Client: How does a binder grip a site that mixes small hydrophobic patches, exposed backbone and several arginines? My target is a HIRAN domain-containing protein from Bacillaceae, and my minibinder has 64 residues.

Target: MVKSVLWLIWQNIETRQRYHIGNLYHDQTGYYFEYEKSKKHRGLQEALEQGYCVHLAFPDLKKTYYSPFLFSAFSRRLPSTGRPDFNELLKRYGLSNDYTEMDLLRVTNGRLATDSYEMVAPIFIDDNRFGFDFFVAGWRHYEGEALLETLSSETPVCLKREPKNKQDSFAVRVETEEKNLLGYVPAFYSEFVAEVLDKECTYKLQIDKIDAGAIPQLRMNILVEGYLDHNVDKNVLLNFLPIQEGFEVKVCTN

Starting binder: FEEDKKTLKELREEEKEILRERKKNGNTEEILKKNAKLYAKQEKADKEMMEDDDDLYLKLLEDQ

This is the structural model for those sequences.
Amino acid sequence: MVKSVLWLIWQNIETRQRYHIGNLYHDQTGYYFEYEKSKKHRGLQEALEQGYCVHLAFPDLKKTYYSPFLFSAFSRRLPSTGRPDFNELLKRYGLSNDYTEMDLLRVTNGRLATDSYEMVAPIFIDDNRFGFDFFVAGWRHYEGEALLETLSSETPVCLKREPKNKQDSFAVRVETEEKNLLGYVPAFYSEFVAEVLDKECTYKLQIDKIDAGAIPQLRMNILVEGYLDHNVDKNVLLNFLPIQEGFEVKVCTN
Amino acid sequence: FEEDKKTLKELREEEKEILRERKKNGNTEEILKKNAKLYAKQEKADKEMMEDDDDLYLKLLEDQ
Repeated sequence: MVKSVLWLIWQNIETRQRYHIGNLYHDQTGYYFEYEKSKKHRGLQEALEQGYCVHLAFPDLKKTYYSPFLFSAFSRRLPSTGRPDFNELLKRYGLSNDYTEMDLLRVTNGRLATDSYEMVAPIFIDDNRFGFDFFVAGWRHYEGEALLETLSSETPVCLKREPKNKQDSFAVRVETEEKNLLGYVPAFYSEFVAEVLDKECTYKLQIDKIDAGAIPQLRMNILVEGYLDHNVDKNVLLNFLPIQEGFEVKVCTN
Repeated sequence: FEEDKKTLKELREEEKEILRERKKNGNTEEILKKNAKLYAKQEKADKEMMEDDDDLYLKLLEDQ
């Protein structure tokens, strides 16, 4: 039924902390937006406590918004299809000519220069299997630039909990085997990853992409795949499901 | 380009001020009006900057 989901992420411009505040859903009937409803780490409730103001296009925190076309709040984030290098952009991002607007938002992160929003994919979770990718957070502040010429998609990387981190007790370091700090798992994924690590779930990591020409926020992408152990906290699992509990799309056949 | 950087800096400072007021005073009607005005400025600025030069706009996404 739901074809794709994107998370709307808000960044507090002072603290630089990022929060998952809402969900954009796409199915055969159109697009739906609703605010994130859980009490999870770096969710909407924490964002509100840290000064988040609702998006003007979506002023009601409890409403599920619908549109047959991508909401203008999101479509204005897309690159122009009239730009001369648009086909090269598609190729660079691995998109085919039958791409969707959700695909474009995903690969571009939907970023604009003037606001602190971005869009990311949720963690794929099906039965006990999970998968996602992320850009290493904080890349420009750590050791990655100095190592860039030696890093490749073949380079092993590791995840390590940092529970004493003052900014985020769920912080997870991304390290080389030599323990060089490349950066962190983004905060909006970190509670899930911490659970995976704490419960010793089976997973693997791969550097998916290194782009020396990209801005630091897009410099290194990590792919994570694994399996959830049966002792994973069910409340954590529910908070990270791609389709939030209580979201219902009514199919009208009449 | 230098004008666009100045515009972005001013908008970011305005956003910071609204965040500080919201943390201190909560979600008052006055703060909501300020946020709506900021949003309109942001939308106008992004539209104009993207129309001027897409390549320069991408450079403005850099974070200091």

Consultant: All structures and outcomes here are computed, not measured. The binder's first helix lies along target I13 and G51, its second meets target L56, R76 and T114, and its third covers target L112 and A113. Each mutant is compared with the parent sequence, the best design so far. Residues are the binder's unless I assign them to the target.

Client: Should Q42H+D46I go into the affinity-maturation round?

Consultant: No; it is predicted to undermine binding severely. In the parent sequence, Q42 and D46 both hydrogen-bond to target T114, and D46 forms a salt bridge with target R76. The mutant cannot be placed reliably. Losing that polar network is a plausible cause, though the two mutations' effects cannot be separated.

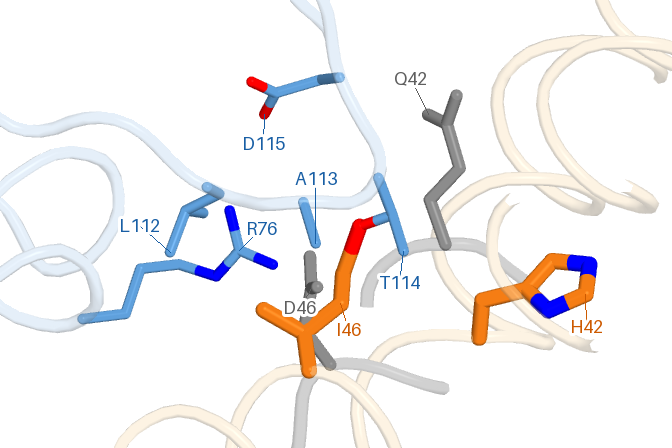
Q42H+D46I near target R76 and T114, with old side chains gray, new ones orange and target residues blue. Throughout, dashed lines are the polar contacts of just the one model drawn; the text counts only contacts that most of the models share.

Client: I only have budget for mutants that improve binding. Does L19V qualify?

Consultant: It qualifies; predicted binding goes up, and L19V enters the parent sequence. Leucine touches target W10 and G51, while the smaller valine keeps only the latter contact. R22 also loses a hydrogen bond to the backbone of target G51. These losses don't explain the gain.

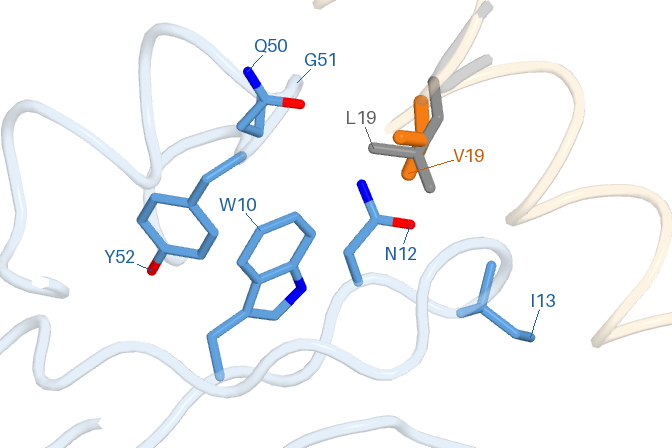
L19V beside target W10 and G51.

Client: Up, down, or flat: binding after R22W+N35M?

Consultant: Down, by prediction. R22 hydrogen-bonds to the backbone of target Y52, whereas tryptophan only rests against target C53. Position 35 grazes the target with either side chain. L11 and E15 lose contacts too, suggesting a disturbance along the first helix.

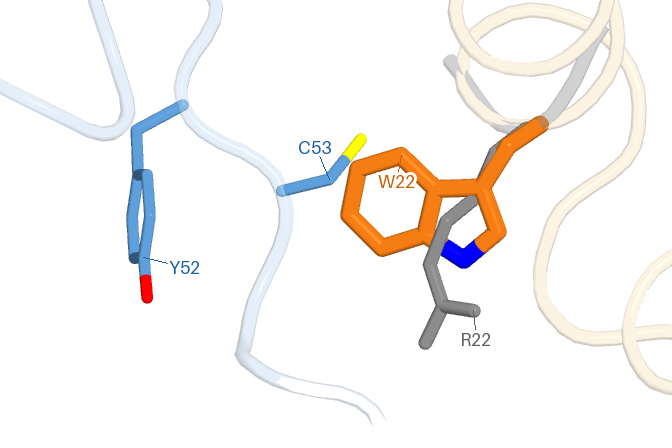
R22W near target Y52 and C53, with the old binder laid onto the new pose.

Client: What verdict would you give A36Y?

Consultant: Unfavourable; modelled binding goes down. Both side chains touch target L56, so the large ring adds no partner, and R22 loses its bond to the backbone of target Y52. The extra bulk may fit poorly here.

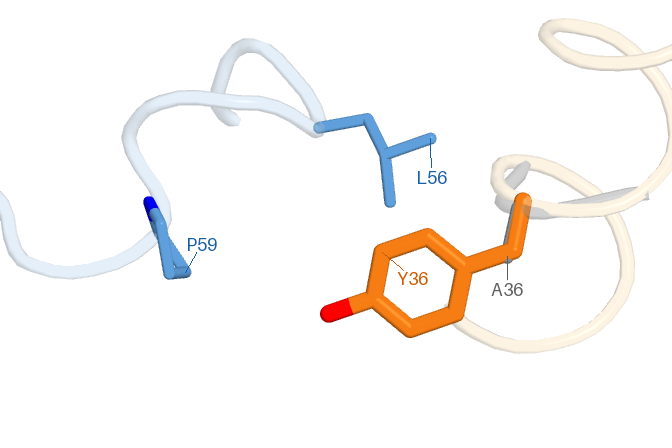
A36Y beside target L56 and P59.

Client: Does L61F give the target a stronger partner than the parent sequence?

Consultant: No, a roughly equivalent one is predicted. Phenylalanine covers target R111, L112 and A113 just as leucine does, while Q64 loses its contact with target A113. This patch seems to accept a ring without rewarding it, so L61 stays.

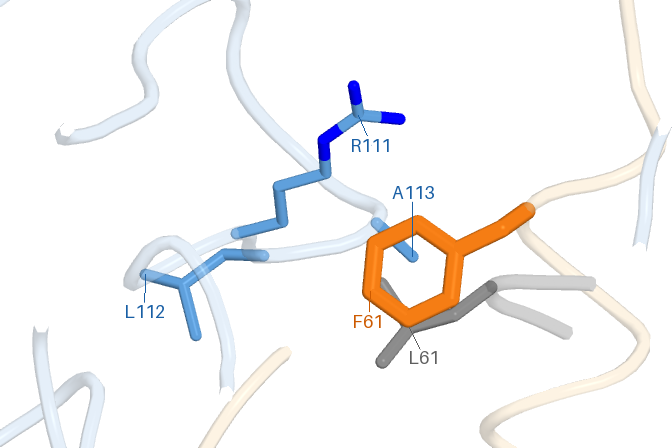
L61F against target R111, L112 and A113.

Client: My colleague thinks M50K+L60F binds more poorly than the parent sequence. Is that true?

Consultant: Yes, far more poorly in the prediction. M50 and L60 only brush the target. K50 gains hydrogen bonds to the backbone of target R76 and L78, while F60 finds no lasting contact. The binder shifts, and E15, K16 and K23 lose contacts, which may outweigh the new bonds.

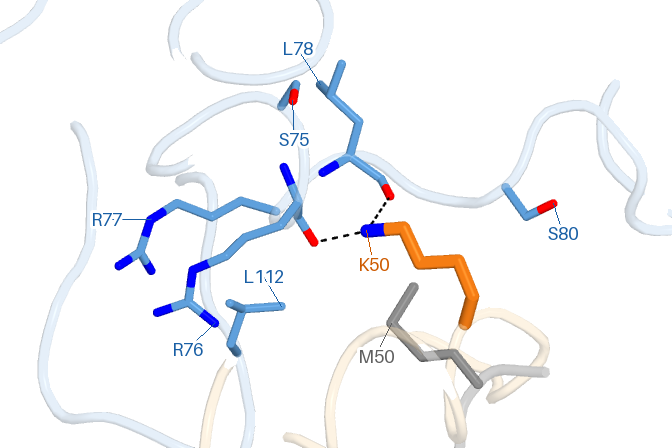
M50K near target R76, L78 and L112.

Client: Does R20L+Y39F belong in the affinity-maturation round?

Consultant: No; expect much weaker binding, with no dependable placement on the target. R20 forms a salt bridge with target E14, which leucine cannot make. Y39 lies against target H55 and L56, and phenylalanine keeps its ring but drops the hydroxyl. Either loss could matter.

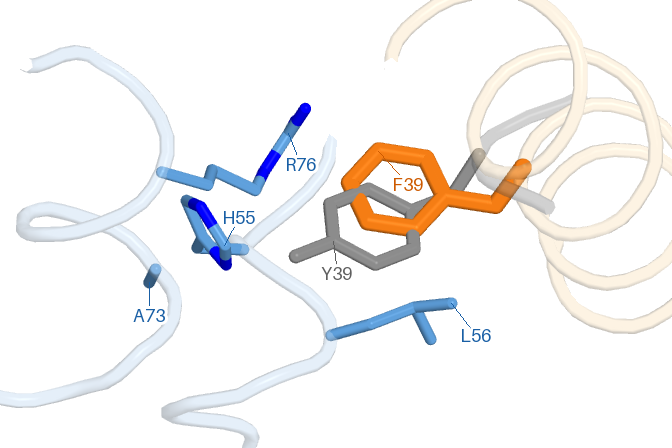
Y39F near target H55, L56 and R76, with the mutant laid onto the parent's pose.

Client: Does L11H earn a place in my budget?

Consultant: It doesn't; computed binding goes down. L11 sits against target T114, but histidine holds no steady contact, and L61 loses touch with target R111. Leucine's nonpolar surface probably suits the threonine's methyl group better than a polar ring does.

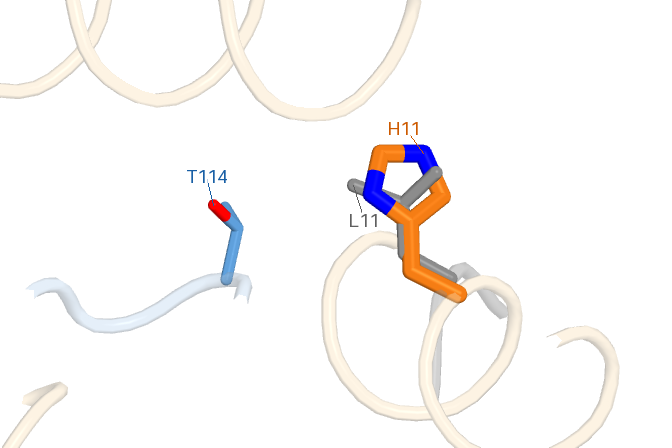
L11H beside target T114.

Client: Is binding up, down, or flat after E43W?

Consultant: Flat, as modelled, so E43 stays. Glutamate lies against target R76, and tryptophan keeps that contact while adding target S72. A negative charge therefore seems unnecessary here, despite the neighbouring arginine.

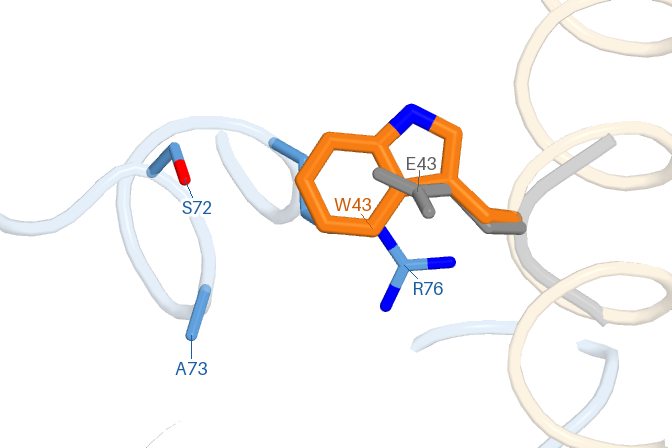
E43W near target S72 and R76.

Client: What is your verdict on D46P?

Consultant: Very unfavourable; predicted binding falls sharply, and no reliable pose emerges. Proline cannot reproduce the aspartate's salt bridge to target R76 or its hydrogen bond to target T114. Lacking a backbone amide hydrogen, it may also distort the second helix.

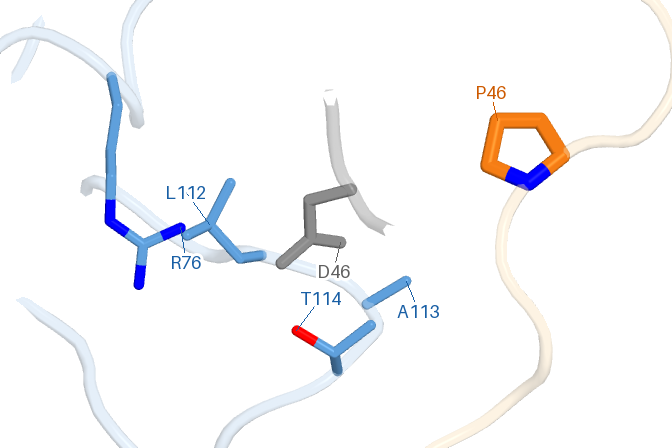
D46P near target R76 and T114, with the mutant laid onto the parent's pose.

Client: Would E43R+E62L make a stronger partner?

Consultant: No, a far weaker one is predicted, without a trustworthy pose. In the parent sequence, E43 touches target R76 and E62 touches target I215. Setting one arginine beside another could cause repulsion, but E62L may contribute too.

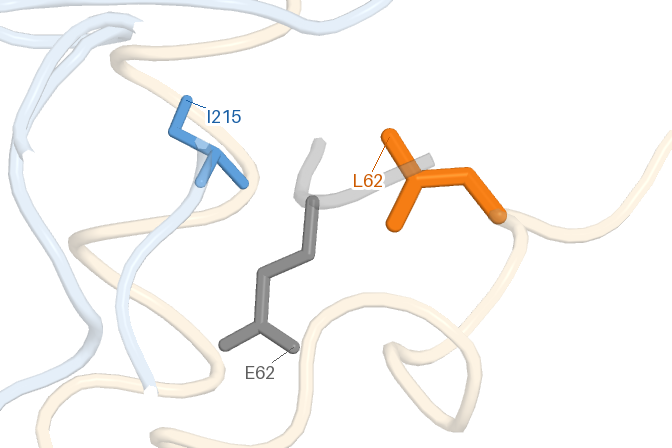
E62L near target I215, with the mutant superimposed on the parent's pose.

Client: Is my colleague right that E15D+E43R weakens binding?

Consultant: Yes, the predicted loss is large, and the pose is again uncertain. E15 touches target I13 and hydrogen-bonds to target S116, which the shorter aspartate may not reach. Both mutants containing E43R fare badly, consistent with repulsion by target R76, though neither isolates that mutation.

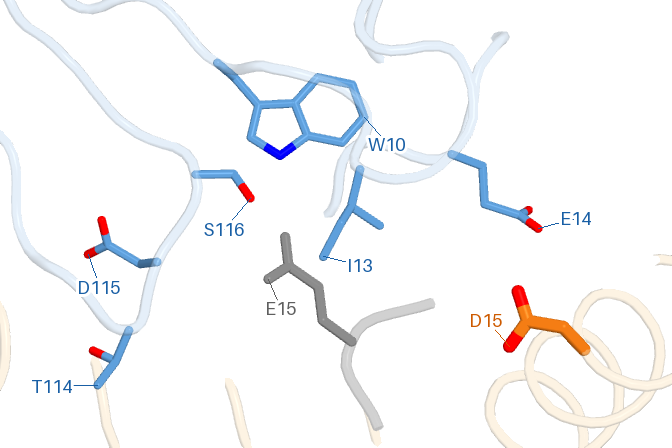
E15D near target I13 and S116, with the mutant superimposed on the parent's pose.

Client: Should I take D54Y into affinity maturation?

Consultant: Yes; it is predicted to boost binding greatly, and it joins the parent sequence. Aspartate scarcely reaches target R83, whereas tyrosine settles against target P79, R83 and L89. An aromatic ring can cover proline, leucine and the flat surface of arginine, so the gain likely comes from extending the interface over this patch.

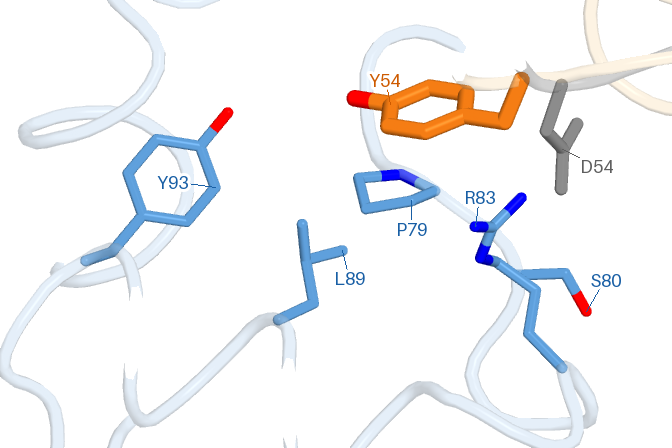
D54Y among target P79, R83 and L89.

Client: Does Q64S qualify for my budget?

Consultant: It doesn't; predicted binding is flat, so Q64 stays. Either residue bonds to target R16 through its own backbone. Serine adds a hydrogen bond to target R111, but that may be worth little at a mobile chain end.

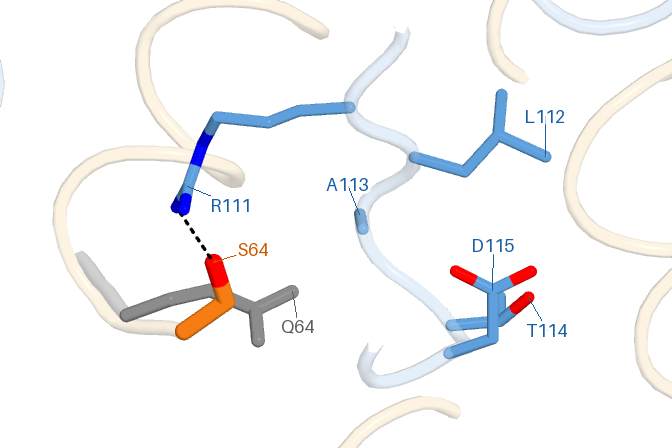
Q64S near target R111 and A113.

Client: Up, down, or flat for D46E?

Consultant: Down, in the prediction. Glutamate still touches target L112 and hydrogen-bonds to target T114, but the salt bridge with target R76 disappears. The charge is unchanged, so one extra methylene apparently spoils the geometry that lets aspartate bond to both partners.

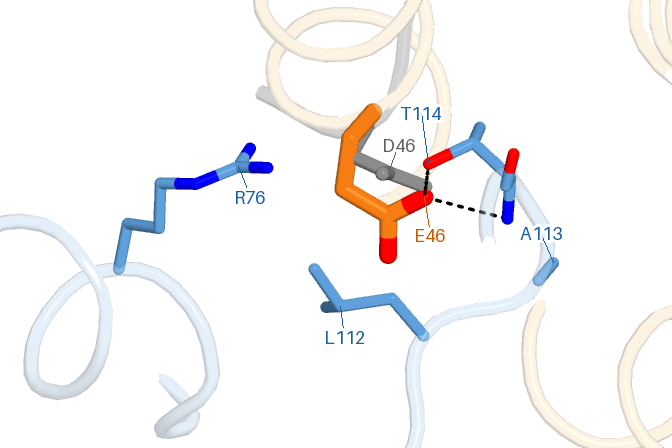
D46E near target R76, L112 and T114.

Client: How would you judge Q42E?

Consultant: Unfavourable; computed binding drops. The residue still touches target T114 but loses the hydrogen bond to its backbone, and L11, R12 and E15 lose contacts. Glutamine's amide can donate to a backbone carbonyl and a charged glutamate cannot, which probably explains the difference.

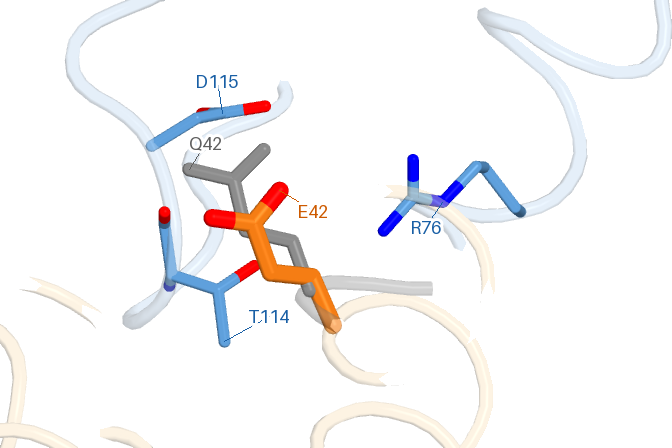
Q42E near target T114 and D115.

Client: Does the target get a stronger partner in R22T+L61V?

Consultant: Yes, a stronger one is predicted, and both mutations are carried forward. T22 keeps contact with target G51 and C53 but gives up target Y52. Nearby, I18 and N27 now reach target C53, and N27 bonds to the backbone of target Y52. V61 retains leucine's contacts and adds a hydrogen bond from its backbone to target R111. Smaller side chains may allow closer seating, but neither mutation can be credited alone.

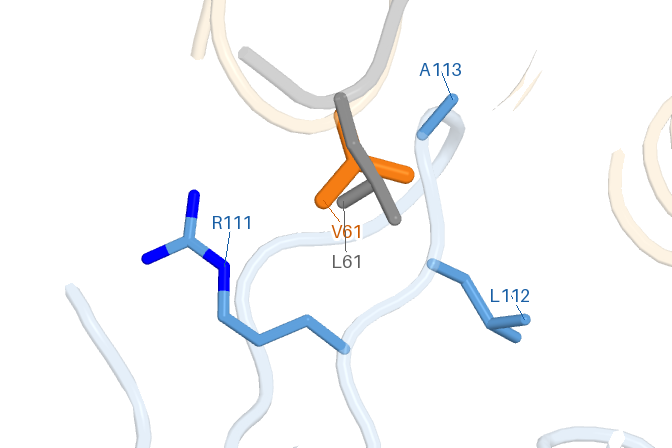
L61V against target R111, L112 and A113.

Client: My colleague expects V19L to bind more poorly than the parent sequence. Do you agree?

Consultant: No, predicted binding is comparable, and V19 stays. Leucine adds target N12 and E14 to valine's current contacts with target W10 and G51. K23 gains a contact, while K16 and Q64 lose some of theirs. Valine's earlier advantage seems to depend on the surrounding sequence.

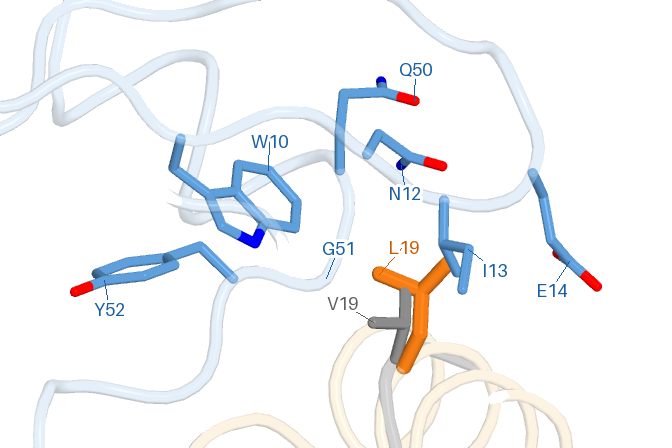
V19L near target W10, N12, E14 and G51.

Client: Which design comes out best overall?

Consultant: The one carrying L19V+R22T+D54Y+L61V. It is predicted to bind far better than the starting binder, and its interface is modelled with confidence.

Its sequence: FEEDKKTLKELREEEKEIVRETKKNGNTEEILKKNAKLYAKQEKADKEMMEDDYDLYLKLVEDQ

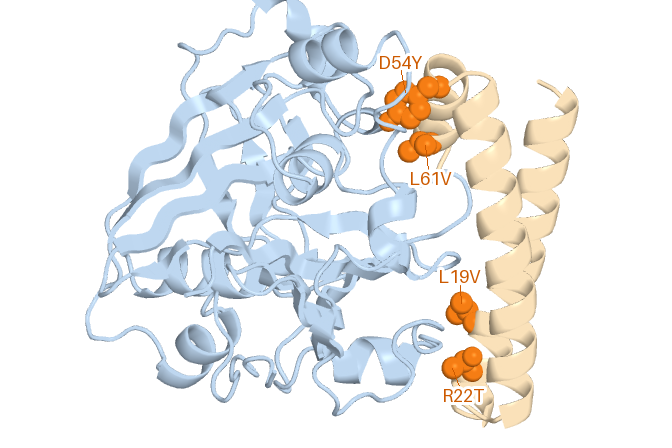
The final complex, with the target pale blue, the binder pale orange and the side chains changed by L19V+R22T+D54Y+L61V as orange spheres.

Client: What does this target want from a binder?

Consultant: The predictions favour a precise polar centre: aspartate at 46 to link target R76 and T114, and glutamine at 42 to bond to the backbone of target T114, with nonpolar L11 alongside. The clearest gain comes from tyrosine at 54, covering target P79, R83 and L89. Compact T22 and V61 are favoured as a pair, and in that setting position 19 takes valine or leucine. E15, R20 and Y39 make polar contacts with target S116, E14 and R76 respectively and look worth keeping, although each is mutated only in a pair.

The predictions argue against lengthening D46 or replacing it with proline, and against glutamate at 42, histidine at 11, a bulky ring at 36 and probably arginine at 43. The pairs R22W+N35M and M50K+L60F are also disfavoured. The latter suggests that new hydrogen bonds are a poor trade when the first helix loses its contacts.